# Nanobody variants against a Nitrosomonadaceae helix-turn-helix protein

The starting design was a nanobody (VHH) modelled against a helix-turn-helix protein from Nitrosomonadaceae. Residues are numbered sequentially along each chain, without an antibody numbering scheme.

Target sequence: MVTIEQYRQICAEWNGDSAEFSWLVEHGDIAGVSQRAIADEFEFAPSTVSRWAAGEALPHKRIQKLVIGVLEKKARRLENAAANAIPLPRKIAGHEQSLPQS

Starting nanobody: QVQLQESGGGLVQPGSSLRLSCAASGFSFDIFNMHWVRQAPGKGPEWVSIIKHDGSETNYATSVKGRFSISRDNPSKTLYLQMNSLRPEDSAVYYCARDDRYQRGELIPVVDFAYRGQGTQVTVSS

This is the structural model for those sequences.
């Protein structure tokens, strides 16, 4: 099971390995990034990004690097948020996370 | 870059056991399925075994099933092959290899790899 910290580290240490690129796109949900979000960000069709995740096609290496940069940044943000989170109390006075009434 | 280095081979008598190791570096070991492949002199490569990236599933060639056991330790980035009841026909150079296939859920034989180690010699002689 890959943690968000491990996902970020794979992004940070990536050095052009296309199999790692495809894996990172396939598992972008660990970083909170859908394939649809990647498609929208970089102006590709969603089907194009799904082919990257499946390893059926690859974008230019320059695009791979940019996509991984976004994935790394998102993973780092979630990693930092998790490290600063306090455990939620078990049903104590109806307490919720940071925005329980919004 | 991807590096794989096998060790643990040697010269043994029939019926002996050996444990091969494969040290991986330069890539995220714990997201790839891994294989053992062997090659005897003058023969083509022969697939031996595969293990899933998380170690949850394994598969073996019929010729070694019941005698060989593949395992991995993801924290140490190491792949293993425990070889029991060795026979002269097991003599070969043994290679570990990374599975770069895009259909990662199938544990099928593969012998053509982009990344494999230098190999370790196993010789079983009476």
């Amino acid at each position: 099971m890959v943690t968000i910290e491990q996902y970020r580290q794979i992004c940070a240490e990536w050095n052009g390995d296309s199999a790692e690129f495809s894996w990172l796109v396939e598992h972008g949900d660990i970083a909170g990034v859908s394939q649809r979000a990647i498609a929208d960000e970089f102006e590709f069709a969603p089907s194009t990004v799904s082919r990257w995740a499946a390893g059926e096609a690859l974008p230019h290496k320059r695009i791979q690097k940019l996509v991984i940069g976004v994935l790394e940044k998102k993973a780092r943000r979630l990693e930092n948020a998790a490290a600063n989170a306090i455990p939620l109390p078990r049903k104590i006075a109806g307490h919720e996370q940071s925005l329980p009434q919004s | 870059q991807v590096q794989l280095q096998e060790s643990g081979g040697g010269l043994v008598q029939p019926g002996s056991s050996l444990r091969l190791s494969c040290a991986a570096s330069g890539f995220s070991f714990d997201i790839f399925n891994m294989h053992w492949v062997r090659q005897a002199p003058g023969k083509g490569p022969e697939w031996v075994s595969i293990i899933k990236h998380d170690g949850s599933e394994t598969n073996y060639a019929t010729s070694v099933k019941g005698r060989f056991s593949i395992s991995r330790d993801n924290p140490s980035k190491t792949l293993y092959l425990q070889m029991n009841s060795l026979r002269p026909e097991d003599s070969a150079v043994y290679y570990c290899a990374r599975d770069d296939r895009y259909q990662r859920g199938e544990l099928i034989p593969v012998v053509d790899f982009a990344y494999r180690g230098q190999g370790t010699q196993v010789t079983v002689s009476s």

The binder sat mainly on two loops. In CDR1, Ser28 lay against target Ile10 and hydrogen-bonded to Glu20, Ile31 rested on target Trp23, and Phe32 covered target Ala19 and Glu20. In CDR3, Arg98 and Arg104 formed salt bridges with target Asp17 and Glu26, respectively, while Tyr102 met target Ala54 and Gly55. Framework Gln1 hydrogen-bonded to target Asn15.

All structures and mutational effects described here were computed rather than measured. Each variant was built on the current lead, the best design up to that point.

## R98D and Y102N

The variant carrying R98D and Y102N was predicted to bind less tightly than the starting design, and it could not be placed reliably. Aspartate at binder position 98 would face the like charge of target Asp17, and asparagine at 102 lacked the ring that had met target Ala54 and Gly55. Either change could have been responsible.

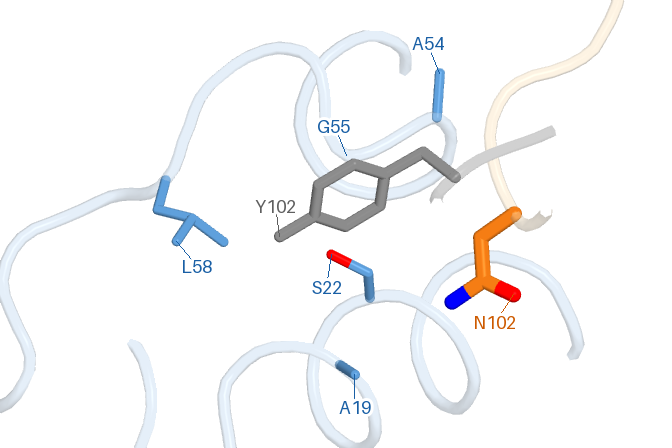
Y102N overlaid on the earlier pose, with the old side chain gray, the new one orange, and target residues including Ala54 and Gly55 blue. The close-ups each come from a single predicted structure, whose polar contacts are dashed; the text counts only contacts that most of the models share.

## V110D

With V110D installed, the binder was predicted to be about equivalent, so the current lead stayed. Neither side chain at this CDR3 position made a lasting target contact. Binder Tyr102 lost its contact with target Gly55, at no apparent cost.

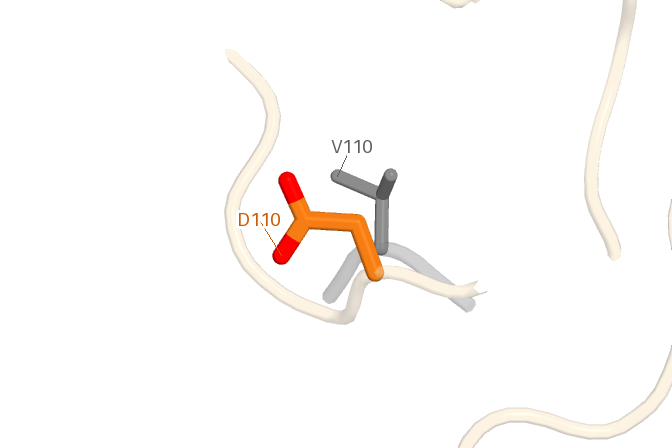
V110D, with no target residue near enough to draw.

## F32R

F32R underperformed the current lead in the prediction and left the pose uncertain. Binder Phe32 had lain over target Ala19 and Glu20. Although arginine could in principle pair with glutamate, this helical surface probably suited a flat, nonpolar ring better.

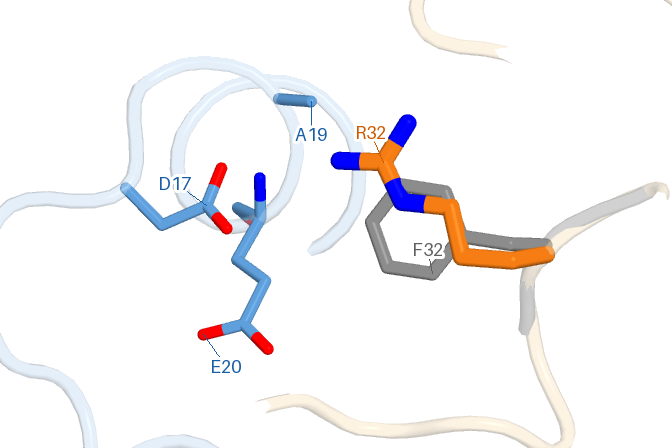
F32R overlaid on the earlier pose beside target Asp17, Ala19 and Glu20.

## I31L

The I31L complex was modelled as weaker than that of the current lead, with no dependable placement. Binder Ile31 had rested on target Trp23. Leucine is just as large but branches farther from the backbone, suggesting that shape mattered as well as hydrophobicity.

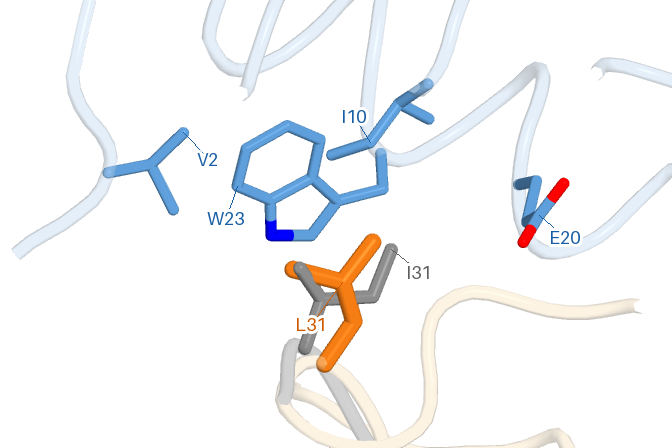
I31L with target Val2, Ile10, Glu20 and Trp23.

## R104G

With R104G, the nanobody was expected to be an inferior binder, and its pose was unresolved. Glycine removed the side chain that had paired with target Glu26 and may also have loosened CDR3.

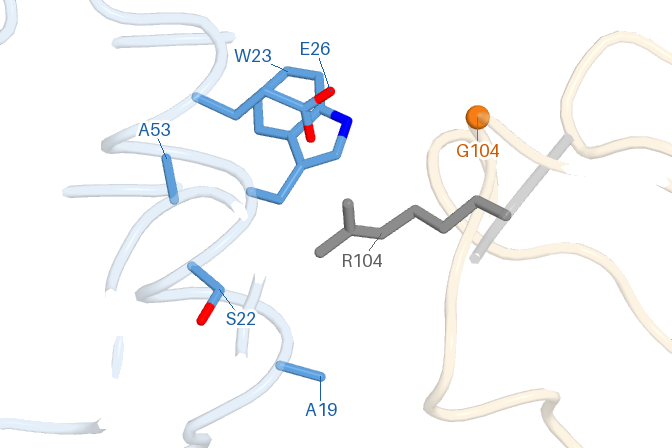
R104G overlaid on the earlier pose near target Ser22, Trp23 and Glu26.

## G26K

G26K was predicted to outperform the starting design and became the current lead. Like the glycine before it, this CDR1 lysine only grazed target Asn15. Meanwhile, binder Tyr102 lost contact with target Gly55, and binder Arg104 lost its salt bridge to target Glu26. The contacts did not explain the gain.

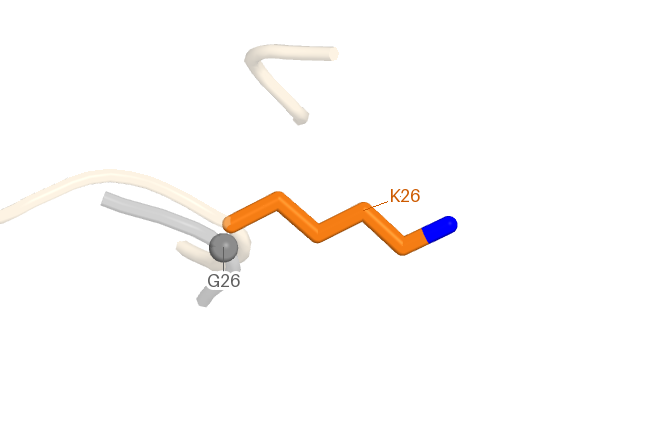
G26K, with no target residue within drawing range.

## R98Y

The R98Y variant was predicted to bind far less tightly than the current lead and had no reliable pose. Tyrosine could not replace the salt bridge from binder Arg98 to target Asp17. As with the earlier variant containing aspartate, the result suggested a need for positive charge here.

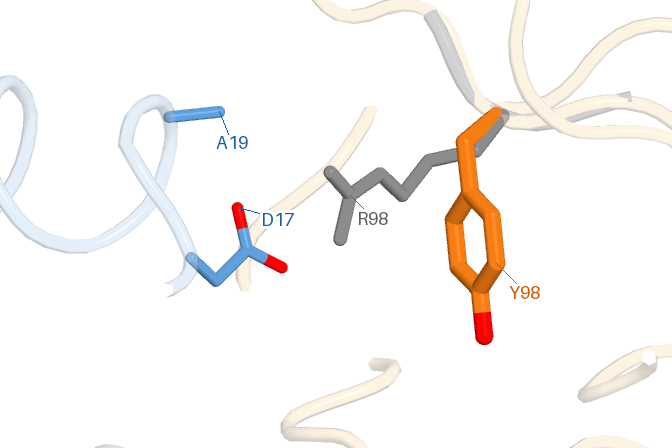
R98Y overlaid on the earlier pose beside target Asp17 and Ala19.

## F27T

With F27T installed, the nanobody was modelled as a far superior binder and became the current lead. Phe27 in CDR1 had only brushed target Asp17 and Glu20. Threonine settled against Gln6, Gln9 and Ile10 on a target helix and formed hydrogen bonds, including a backbone one, with Glu13. Its small size and hydroxyl group probably allowed a closer fit.

Its neighbours adjusted too. Binder Lys26 gained a salt bridge to target Glu20, binder Asp30 hydrogen-bonded to target Gln6, and binder Ser28 traded its backbone hydrogen bond with target Glu20 for packing.

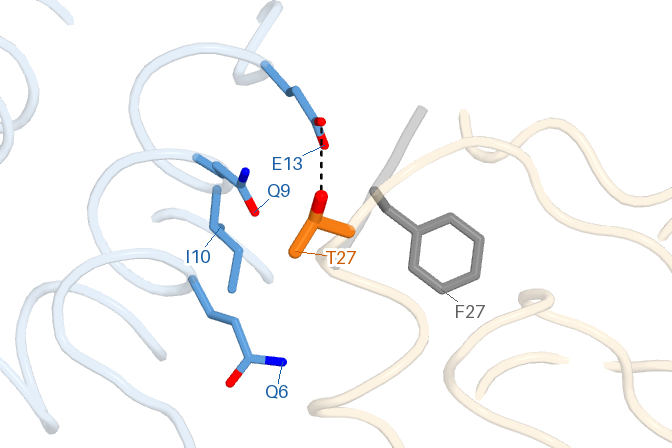
F27T with target Gln6, Gln9, Ile10 and Glu13, the old binder overlaid on the new pose.

## Q103L

Q103L was computed to underperform the current lead. Gln103 in CDR3 had hydrogen-bonded to target Glu26 and the backbone of Ala54. Leucine, whose side chain cannot form such bonds, found no stable partner, and binder Asp100 lost contact with target Ala19. Polarity seemed useful here.

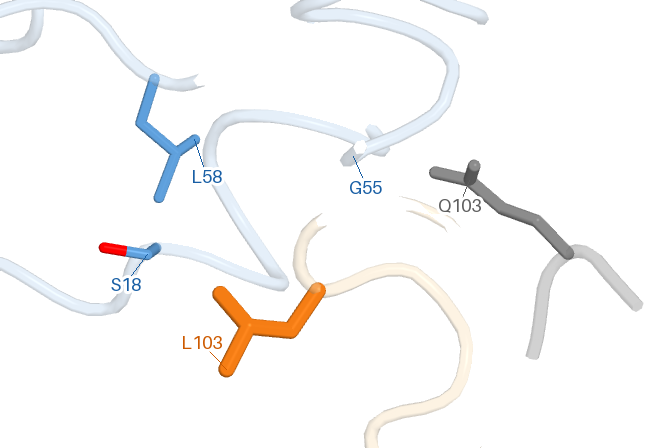
Q103L with target Ser18, Gly55 and Leu58, the old binder overlaid on the new pose.

## Y102E

The Y102E complex was predicted to be far weaker than that of the current lead. In this comparison, binder Tyr102 had leaned on target Trp23 and hydrogen-bonded to Glu26 and the backbones of Ser22 and Trp23. Glutamate held no lasting contact, plausibly because target Glu26 repelled it.

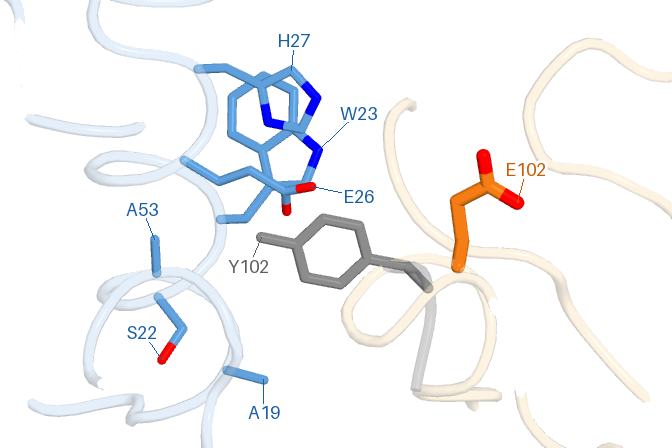
Y102E near target Ser22, Trp23, Glu26 and His27.

## I31H

With I31H, the binder was expected to be far inferior. Its Ile31 had contacted target Ile10 and Trp23, whereas histidine met Val2 and Trp23. Binder Asp30 lost its hydrogen bond to target Gln6, although binder Lys26 gained a salt bridge to target Asp17 and packing against Glu20. A polar ring probably fitted the hydrophobic patch poorly.

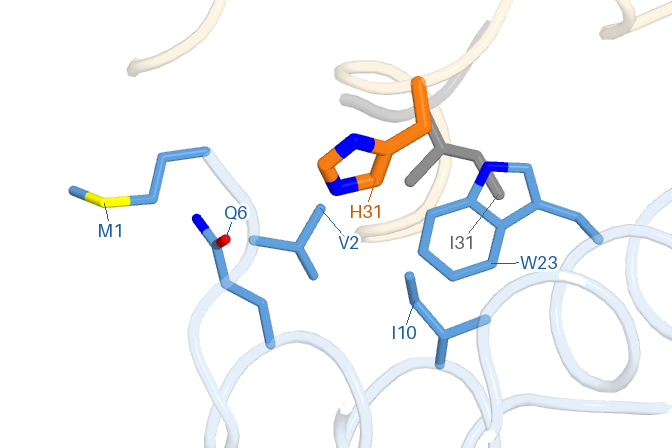
I31H near target Val2, Gln6, Ile10 and Trp23.

## I31N and Y115N

Together, I31N and Y115N fell far below the current lead in the prediction, with no trustworthy pose. Binder position 31 lost the nonpolar side chain that had met target Ile10 and Trp23, while Tyr115 in CDR3 had only skimmed target Asp17. The other position 31 variants made I31N the likelier cause, but its effect was not isolated.

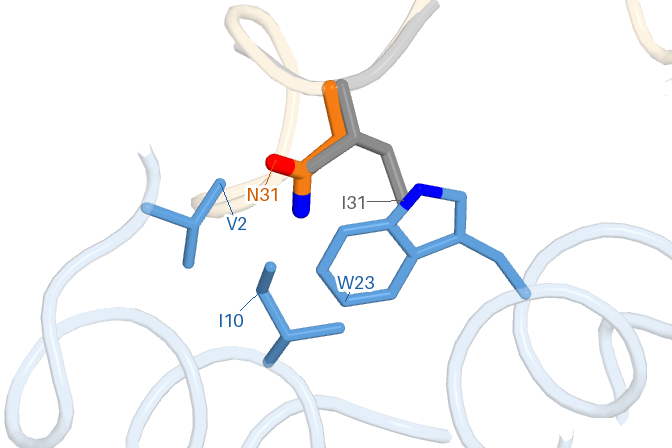
I31N overlaid on the earlier pose beside target Val2, Ile10 and Trp23.

## F32W

The F32W variant was predicted to bind far less tightly than the current lead. Tryptophan covered target Ala19 and Glu20 as phenylalanine had, but the binder shifted. The larger ring may have displaced the surrounding interface.

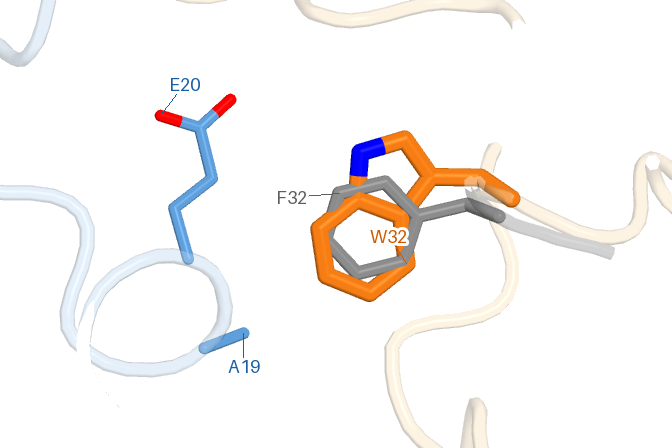
F32W against target Ala19 and Glu20.

## K26H

With K26H installed, the binder was modelled as inferior. Its Lys26 had hydrogen-bonded to target Asn15 and formed a salt bridge with Glu20, whereas histidine merely grazed target Glu13. Shorter and mostly uncharged, histidine probably could not reproduce those interactions.

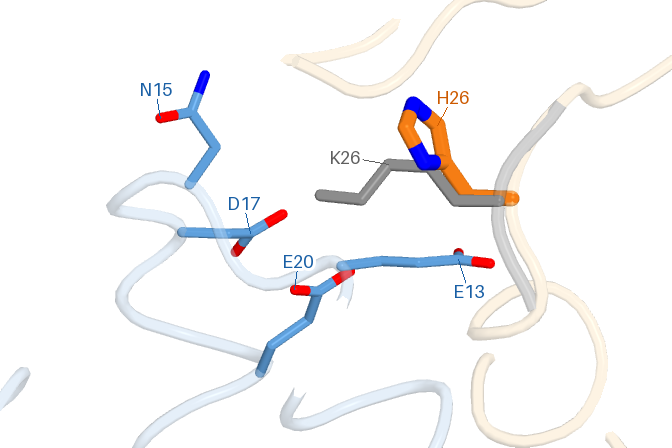
K26H with target Glu13, Asn15, Asp17 and Glu20.

## D30Q

D30Q was predicted to outperform the current lead and was carried forward. Asp30 in CDR1 had hydrogen-bonded to target Gln6, while glutamine lay against target Val2 instead. A longer, neutral side chain may have better suited this nonpolar spot near the target's N-terminus.

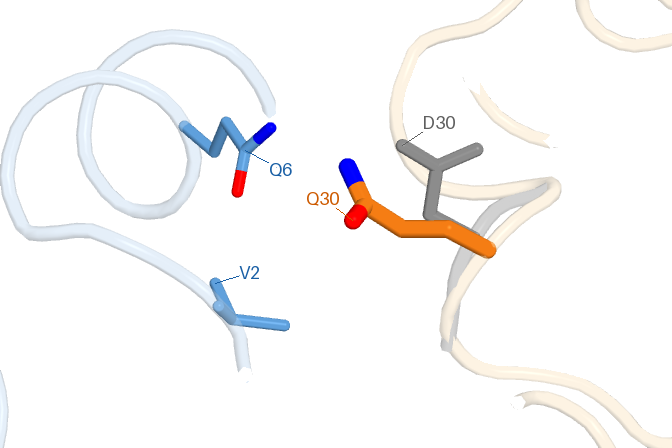
D30Q with target Val2 and Gln6.

## Y102R and V110S

The variant combining Y102R and V110S was predicted to bind more tightly and became the current lead. Binder Tyr102 had rested on target Ala54 and Gly55, but arginine made no persistent contact, and neither did valine or serine at binder position 110. The contacts therefore left the gain unexplained. Positive charge near an acidic surface might have helped, though neither mutation could be credited alone.

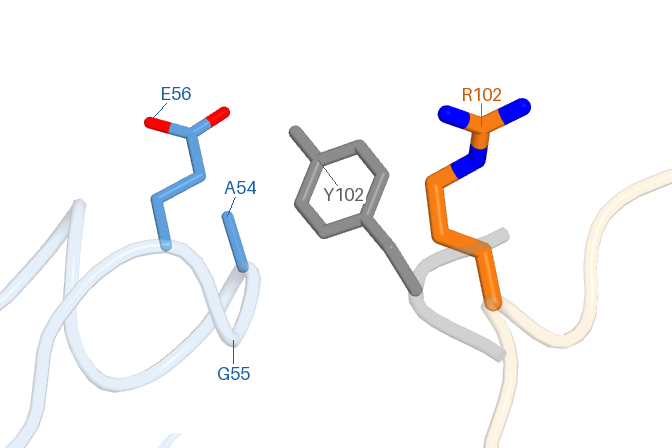
Y102R with target Ala54, Gly55 and Glu56.

## K26G and Q30G

With K26G and Q30G, the binder was expected to be far inferior, and the current lead stood. The glycines kept neither the contacts of Lys26 with target Glu13, Asn15 and Glu20 nor that of Gln30 with target Val2. Binder Thr27 also lost its packing against target Gln6 and Ile10 and its backbone hydrogen bond to Glu13. New packing of Thr27 on target Glu13 and of binder Ile31 on target Ile10 did not compensate. Missing side chains and a more flexible CDR1 could both have contributed.

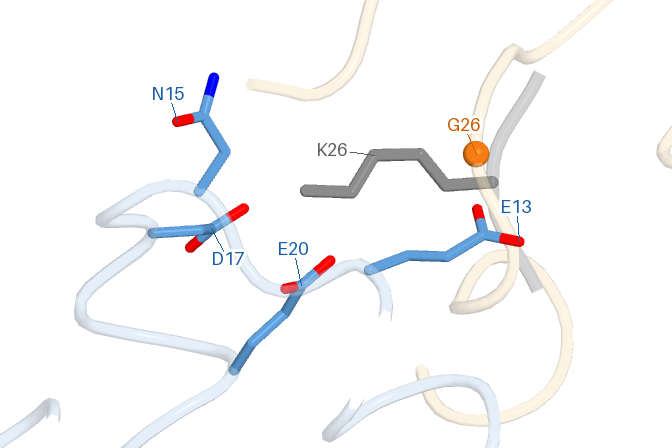
K26G with target Glu13, Asn15, Asp17 and Glu20.

## The final design

The best design carried G26K, F27T, D30Q, Y102R and V110S. It ranked far above the start, and its interface was predicted with confidence.

Final nanobody: QVQLQESGGGLVQPGSSLRLSCAASKTSFQIFNMHWVRQAPGKGPEWVSIIKHDGSETNYATSVKGRFSISRDNPSKTLYLQMNSLRPEDSAVYYCARDDRRQRGELIPSVDFAYRGQGTQVTVSS

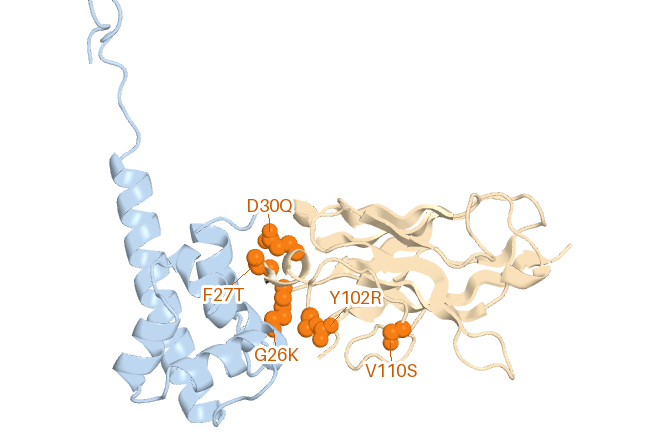
The whole final complex, with the target pale blue, the binder pale orange and side chains differing from the start as orange spheres.

## What this target wants from a binder

The predictions favored an interface carried by CDR1. They preferred a long, positive side chain at binder position 26 to reach target Asn15 and Glu20, and a small, hydrogen-bonding threonine at 27 beside target Glu13. Binder Ser28, never varied, contacted target Ile10 and Glu20, and neutral glutamine at 30 suited target Val2. Nonpolar shape appeared important at binder positions 31 and 32, with isoleucine on target Trp23 and phenylalanine over target Ala19 and Glu20.

In CDR3, the predictions favored arginine at 98, paired with target Asp17 and Glu20. They also supported keeping binder Gln103 and Arg104, although neither held a steady contact in the final model. They argued against removing the charge at binder position 98, placing an acid at 102, altering the shape or polarity of 31 and 32, and reducing 26 and 30 together to glycine.